# Fitting a nanobody to a Kingella surface adhesin

The site studied here posed a problem of mixed chemistry. Aromatic and aliphatic side chains lay exposed on its strands and helices, bordered by polar and charged groups. A binder had to cover the greasy surface closely without burying polar atoms that had no partner. The target was a surface-adhesin E family protein from Kingella, possibly one domain of it, and the binder was a 112-residue nanobody. All structures and binding changes were a computer model's predictions, not measurements.

Target sequence: MKKLSVLLCLLGLSGTGWAESLIIIGITNDGVLYGDLSSRTPNRAWFVYNYTKPQKLPFNPRKFYTQVKFYVEINCSTRQLAILTSISYSRSGRVIDNQTPQYPQLSYVTPGTWGEDMYQFVCHSYPQ

Starting nanobody: EVQLVESGGGLVQAGGSLRLSCVASGIEIFFHTMAWYRQPPGNERDWVATISLFSTEYADSVKGRFTVSRDNAKNTLYLQMNSLEPEDTATYYCWDNNSDIWGQGTLVTVSS

This is the structural model for those sequences.
């Protein structure tokens, strides 16, 4: 915990790159989840998921992505989240897919999962 | 190692409901595009439904009757099937697009 606080201060010094505003908030079976400090509001933030292996696009097996950036809205009272927009990137940083669903799907935040990490990142910083 | 294990199949009368489960290991299903397929007896495997980070999609033949969802705490994909018809009789398979792994399937039989 102490090293993360120092790292956040150092990363914030330049204030320009994606990596400089991102902090690790979770590690999963097949990737690392980051929260974007600079985008955080009382109920929304951008997150980044880096997969450990390249991922195939659905219905286009010749295209691969290694990272997804996604904008999440969280209802801090009900503990529900929704993906408002997602952008998939290749290893070289090229946009491979971009989706903004008209009716975002709701998911419940369950303690002890990556969803709890997102919830704490957004909701813990703003009392609701 | 990625594994997908389907369950919940069985015999049900037309008009009935059934919920299929697909328990995943070795992946975090929320961050994967996953799908249900079915193989009617003597026929090819047909797409049923897909779930991704941002959307769900359904084959026209099941729209309004089937719902795909997931429980991230249990790392489990579901297919809720309502208003079942004899034509829905098939072996149902769970598929993870990202790893290209299939489950072994679970048989659903809808009697008239």
């Amino acid at each position: 915990m102490k090293k993360l606080s120092v790292l956040l201060c150092l990363l914030g010094l330049s204030g320009t790159g994606w990596a400089e505003s991102l902090i690790i908030i979770g590690i999963t079976n097949d990737g690392v989840l980051y929260g974007d400090l600079s985008s955080r509001t009382p109920n929304r933030a951008w997150f980044v998921y880096n997969y450990t292996k390249p991922q195939k696009l659905p219905f286009n097996p010749r295209k691969f992505y290694t990272q997804v950036k996604f904008y999440v809205e969280i209802n801090c009272s009900t503990r529900q989240l929704a993906i408002l927009t997602s952008i998939s990137y290749s290893r070289s940083g090229r946009v491979i897919d971009n989706q903004t669903p008209q009716y975002p799907q709701l998911s419940y935040v369950t303690p002890g999962t990556w969803g709890e990490d997102m919830y704490q990142f957004v909701c813990h910083s703003y009392p609701q | 190692e990625v594994q997908l294990v389907e369950s919940g199949g069985g015999l049900v009368q037309a008009g009935g409901s059934l919920r299929l489960s697909c328990v995943a290991s070795g992946i975090e299903i929320f961050f994967h595009t996953m799908a249900w397929y079915r193989q009617p007896p003597g026929n090819e495997r047909d797409w049923v439904a897909t779930i991704s980070l941002f959307s769900t999609e359904y084959a026209d033949s099941v729209k309004g009757r089937f719902t795909v969802s997931r429980d991230n705490a249990k790392n489990t994909l579901y297919l809720q099937m309502n208003s079942l018809e004899p034509e829905d009789t098939a072996t149902y398979y769970c598929w993870d697009n990202n790893s290209d792994i299939w489950g072994q399937g679970t048989l659903v039989t809808v009697s008239s």

Residues are numbered sequentially along each chain, not by an antibody scheme. Each step altered the working design, the best one found up to that point, and was compared with it. Substitutions always refer to the binder, whose three binding loops are CDR1, CDR2 and CDR3.

## Step 1: CDR1

With I27L, F30R and F31G, predicted binding was far weaker. Binder Ile27 had only grazed the target, but Phe30 had rested on target Ile83 and Trp114. Binder Phe31 had nestled among target Leu33, Tyr49, Tyr51, Phe70 and Trp114, its backbone hydrogen-bonded to Tyr51. The variant could not be placed reliably. Trading these rings for a charge and a gap probably spoiled the hydrophobic fit.

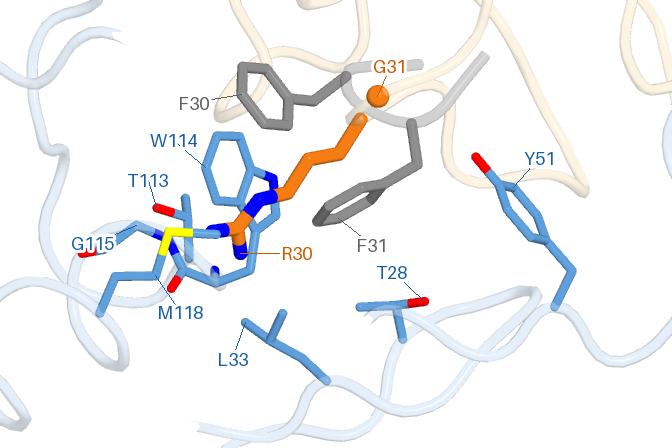
F31G and F30R, laid onto the earlier pose near target Leu33, Tyr51 and Trp114, with old side chains gray, new ones orange and target residues blue. Throughout, dashed lines are the polar contacts of just the one model drawn; some don't hold up in repeat predictions, and the text doesn't count them.

## Step 2: CDR1

F31L alone was predicted to be deleterious. The model found no dependable pose, so the new contacts were unknown. In this setting, leucine may have filled the target's aromatic cluster less well than the ring did.

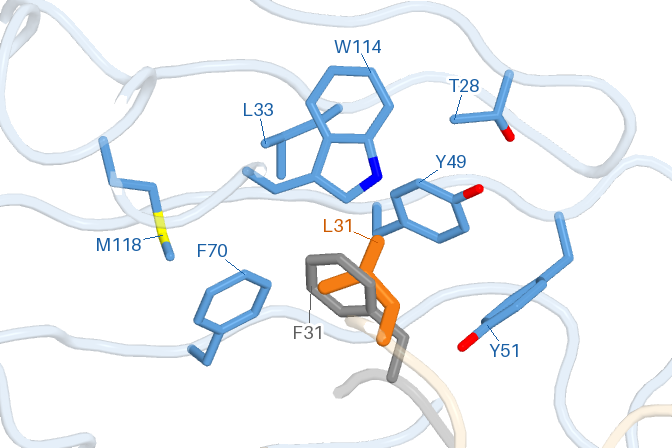
F31L beside target Tyr49, Tyr51, Phe70 and Trp114.

## Step 3: CDR3

Predicted affinity decreased with N97R. Binder Asn97 had hydrogen-bonded to the backbone of target Lys56 and lain against Pro58. The variant's placement was uncertain, but a long, positive arginine plausibly sat badly near that lysine.

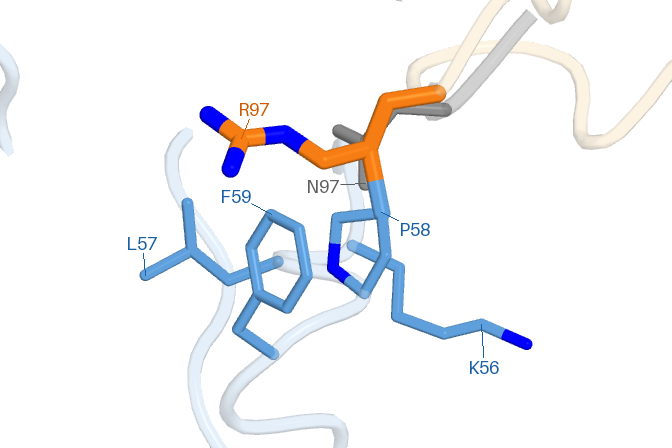
N97R beside target Lys56 and Pro58.

## Step 4: CDR1 and CDR2

Together, F30I, F31Y and L53I made predicted binding much weaker. They altered both binder rings on target Trp114 and the leucine touching target Val68, and no trustworthy pose emerged. All three look conservative, yet new branching or an added hydroxyl can upset close packing. Their effects could not be separated.

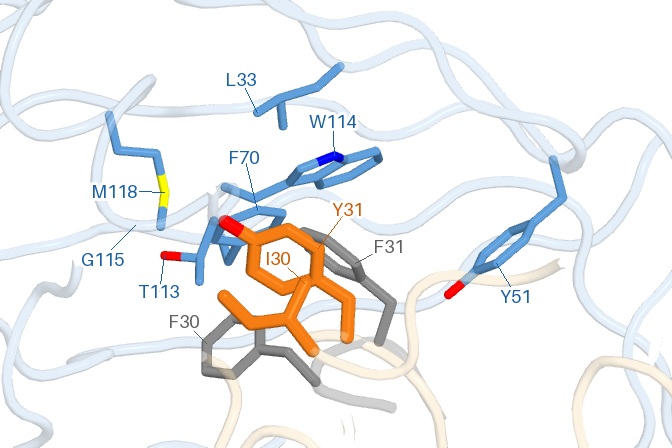
F31Y and F30I near target Tyr51, Phe70 and Trp114.

## Step 5: All three loops

The combination of I27T, L53D and N97V was predicted to be strongly deleterious, and its binding mode was unresolved. Binder position 27 had contributed little contact. Likelier costs were a charge where Leu53 had met target Val68, and a valine unable to make Asn97's side-chain hydrogen bonds.

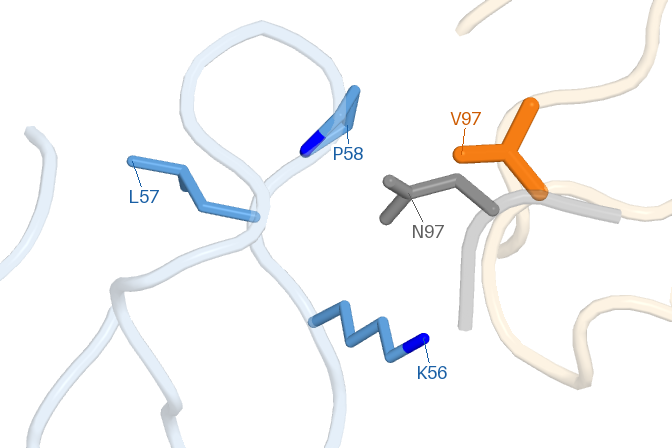
N97V beside target Lys56, Leu57 and Pro58.

## Step 6: CDR2

S55Y was predicted to be neutral. Binder Ser55 had merely brushed target Gln105, whereas the tyrosine lay against target Gln99. Extra contact at this polar edge apparently added little, and the serine was retained.

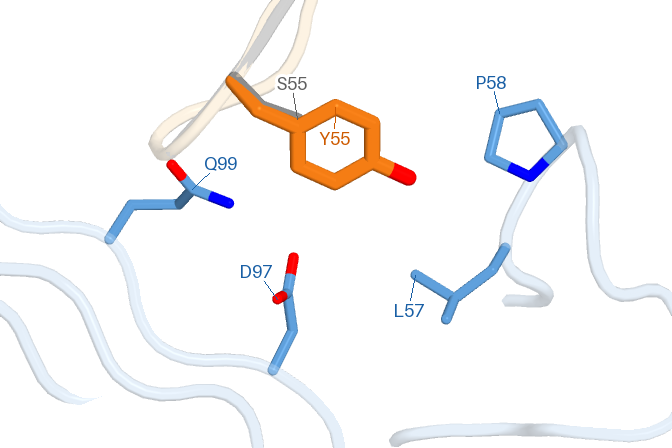
S55Y near target Asp97 and Gln99, with the old binder laid onto the new pose.

## Step 7: CDR2 and CDR3

Predicted binding was weaker with S55R and N98T. Binder Ser55 had been peripheral, while Asn98 had hydrogen-bonded to target Gln55 and Tyr65. Without a credible pose, neither the new charge nor the change in hydrogen bonding could be singled out.

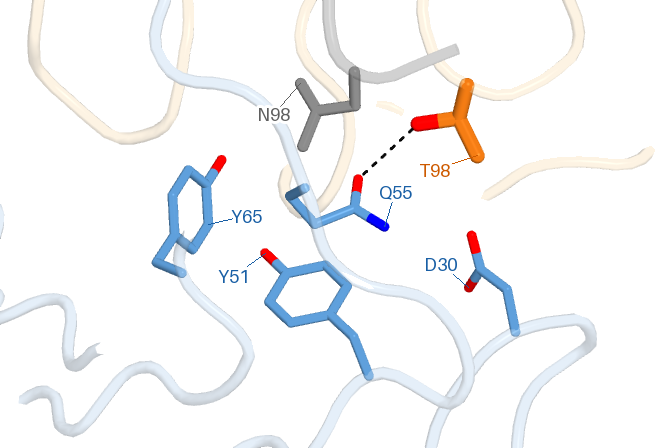
N98T among target Asp30, Tyr51, Gln55 and Tyr65.

## Step 8: CDR1 and CDR2

Pairing E28I with L53E decreased predicted affinity. Binder Glu28 had touched target Thr28 and hydrogen-bonded to Trp114, a bond that isoleucine's side chain cannot make. Binder position 53 meanwhile gained a charge where it had faced nonpolar target Val68. Either could have mattered, as the resulting pose was unreliable.

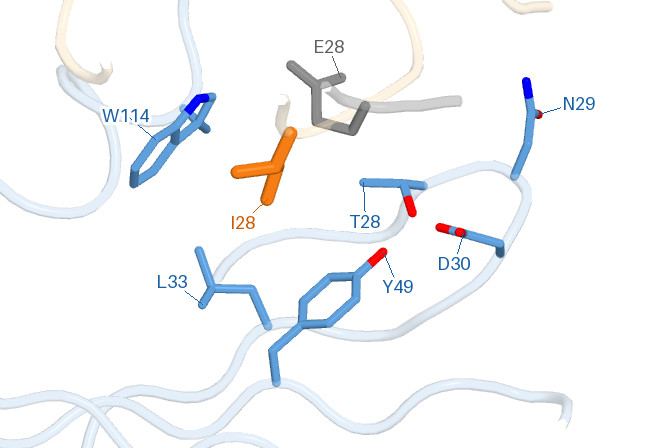
E28I near target Thr28 and Trp114.

## Step 9: CDR1 and CDR3

T33L with N98Q caused a large decrease in predicted affinity. Binder Thr33 had leaned on target Pro58, and Asn98 had bonded to target Gln55 and Tyr65. Both replacements were longer and may have crowded this loop of the target, though no firm pose confirmed it.

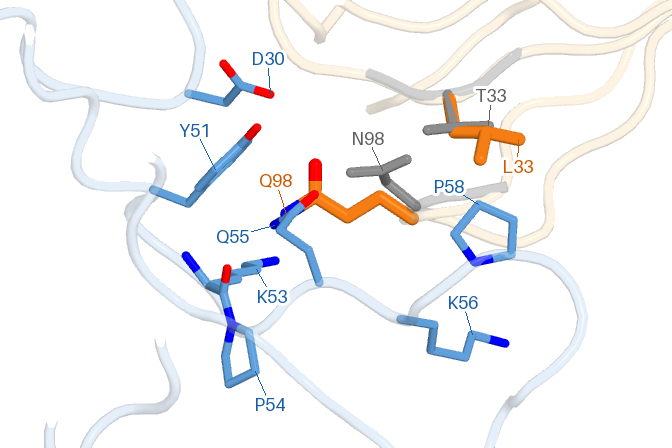
N98Q and T33L, laid onto the earlier pose near target Gln55, Lys56 and Pro58.

## Step 10: All three loops

With E28D, F54L and N98T, predicted binding was stronger, and this became the working design. The nanobody shifted on the target. Binder Asp28 touched target Thr113 and Trp114, hydrogen-bonding to the latter's backbone. Binder Leu54 kept the phenylalanine's contacts with target Ser86, Gln99 and Pro101 and added Ile83 and Thr85. Binder Thr98 gave up target Tyr65 but still bonded to Gln55 and now touched Asp30.

Binder Thr33 and Ser52 took over the bonding to target Tyr65. Binder Thr50 replaced Thr33 and Asn97 against target Pro58, and the salt bridge from binder Asp100 to target Lys56 disappeared. Smaller side chains may have let the loops settle better, but no substitution earned individual credit.

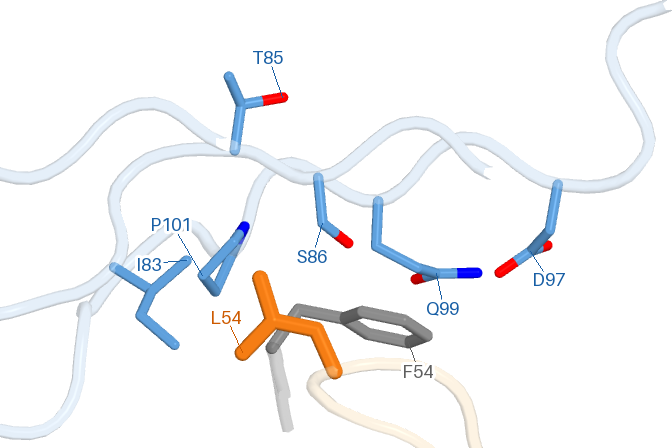
F54L among target Ile83, Thr85, Ser86, Gln99 and Pro101.

## Step 11: CDR1 and CDR2

F31S, H32K and T50I were predicted to be highly deleterious. Binder Phe31 had occupied the aromatic cluster, His32 had bonded to target Asp30, and Thr50 had touched target Pro58. No convincing pose remained. A small, polar serine in the cluster was a plausible cause, though it was not tested alone.

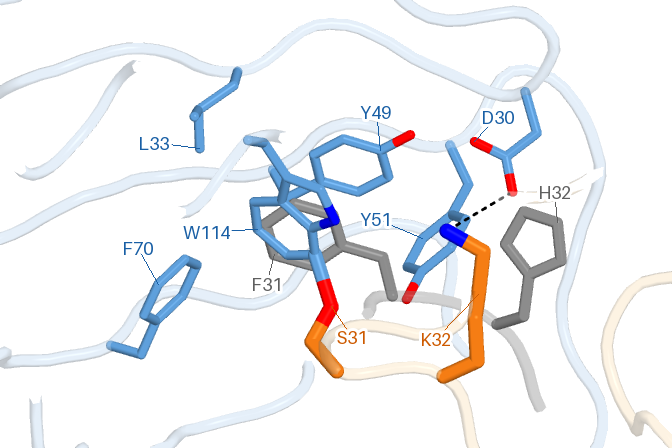
F31S and H32K near target Asp30, Tyr49, Tyr51 and Trp114.

## Step 12: CDR1

Predicted affinity decreased sharply with D28L alone, and the variant could not be positioned with confidence. Leucine resembles aspartate in shape but cannot accept a hydrogen bond through its side chain. The result suggested that binder Asp28's bond to the backbone of target Trp114 mattered.

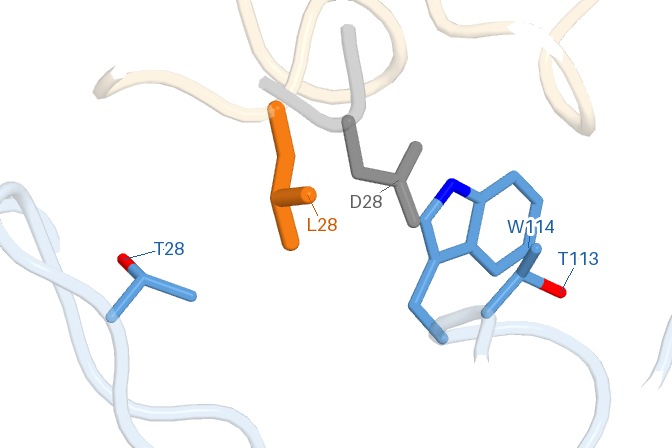
D28L beside target Thr113 and Trp114.

## Step 13: CDR1

F30Y made predicted binding far weaker. The tyrosine kept the phenylalanine's contacts with target Trp114 and Met118 but not Ile83. Binder Phe31 stopped packing against target Tyr51, and binder Ser52 lost its bond to target Tyr65. New contacts from binder Ser55 and Thr98 did not compensate. The hydroxyl probably found no comfortable place in this nonpolar patch.

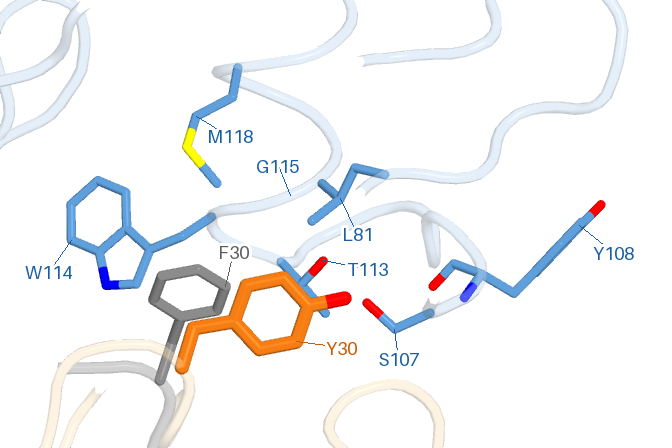
F30Y near target Leu81, Trp114 and Met118.

## Step 14: CDR1

Predicted affinity increased with F31L and T33N, and both were carried forward. Binder Leu31 touched fewer residues than the ring had, but held target Tyr49 and Phe70 and kept its backbone bond to Tyr51. Where binder Thr33 had bonded to target Tyr65, Asn33 reached the backbone of target Lys56. Binder Thr98 gained contact with target Tyr51, while His32 and Ser52 lost hydrogen bonds.

F31L had been predicted to be deleterious in step 2. Its value thus seemed to depend on context, whether the accompanying asparagine or the earlier shift in pose.

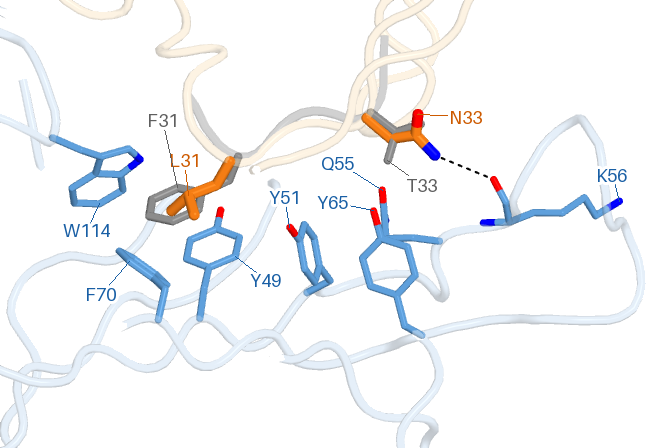
F31L and T33N near target Tyr49, Tyr51, Lys56 and Phe70.

## Step 15: CDR1

F30M was predicted to be beneficial and joined the working design. Methionine let go of target Ile83 but stayed against Phe70, Trp114 and Met118, and binder Ser55 gained a hydrogen bond to target Gln99. A flexible, nonpolar chain perhaps followed this surface better than a rigid ring.

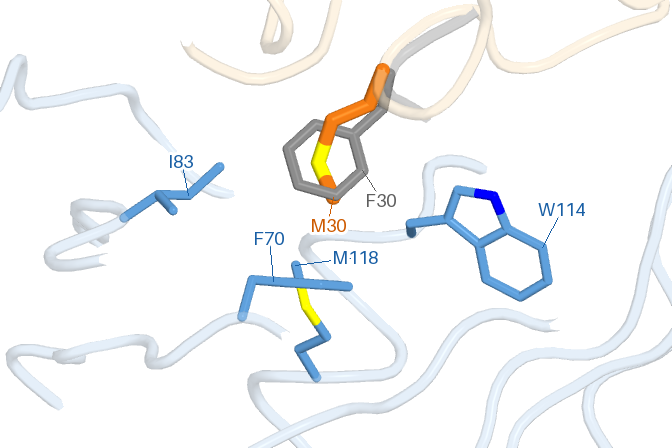
F30M among target Phe70, Ile83, Trp114 and Met118.

## Step 16: CDR1 and CDR2

Predicted binding was much weaker with M30Y and L53M. Binder Tyr30 lost methionine's contact with target Phe70. Binder Met53 kept target Phe70 and Ile83 but exchanged Ser86 for Val68. Binder Asn33 gained a bond to target Gln55, while binder Ser55 lost its bond to target Gln99. Step 13 made tyrosine the likelier cause.

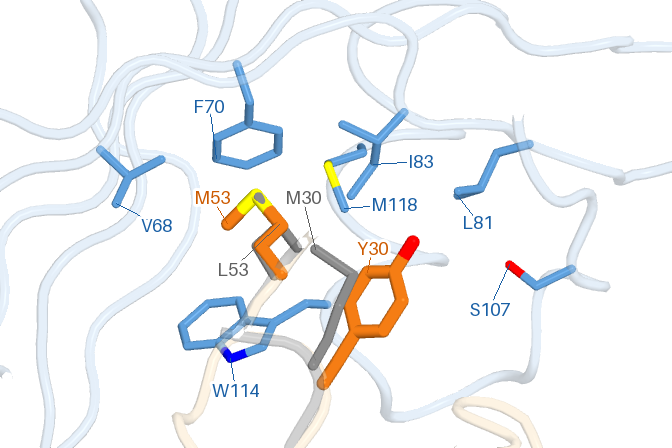
M30Y and L53M near target Val68, Phe70, Ile83 and Trp114.

## Step 17: CDR1 and CDR2

D28V with S52L greatly decreased predicted affinity. Binder Val28 still touched target Thr113 and Trp114 but lacked the hydrogen bond, consistent with step 12. Binder Leu52 pressed on target Tyr65, which serine had only skimmed. Binder Met30 also lost target Phe70, Leu53 traded target Ile83 for Val68, and Ser55 lost target Gln99, so either substitution may have displaced the loops.

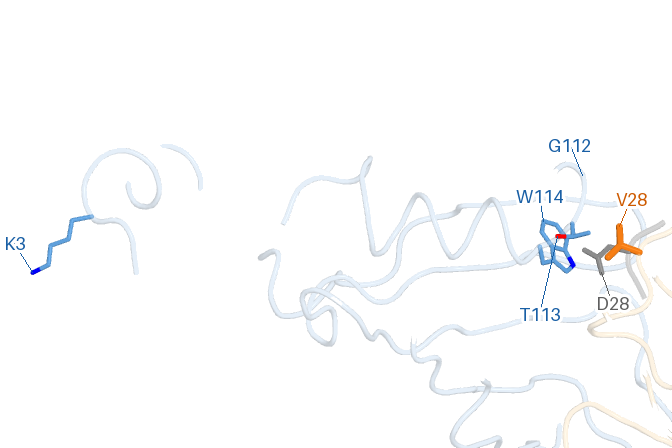
D28V beside target Thr113 and Trp114.

## What this target wants from a binder

The best design was that of step 15, carrying E28D, F30M, F31L, T33N, F54L and N98T. Its predicted binding was far stronger than the starting nanobody's, and its interface was modelled with confidence.

Final nanobody: EVQLVESGGGLVQAGGSLRLSCVASGIDIMLHNMAWYRQPPGNERDWVATISLLSTEYADSVKGRFTVSRDNAKNTLYLQMNSLEPEDTATYYCWDNTSDIWGQGTLVTVSS

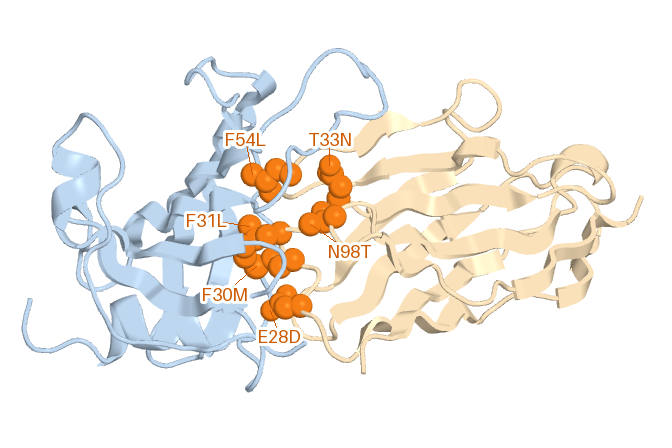
The final complex, with the target pale blue, the binder pale orange and side chains that differ from the start as orange spheres.

The predictions favored a nonpolar center. Binder Met30 and Leu31 together covered target Tyr49, Phe70, Trp114 and Met118, while binder Leu53 and Leu54 covered the strand surface around target Ile83 and Ser86. Aromatic partners did not require aromatic side chains, although leucine at position 31 was favored only alongside other substitutions.

Around that center, the predictions favored short polar side chains. Binder Asp28 bonded to the backbone of target Trp114, Asn33 to target Tyr65 and the Lys56 backbone, Ser55 to target Asp97 and Gln99, and Thr98 to target Gln55.

The clearest things to avoid in the binder were a hydrophobic residue at position 28, tyrosine at 30 and, in the starting pose, arginine at 97. Glycine or serine at 31 and acids at 53 also looked unfavorable in the predictions, but were tried only in combinations.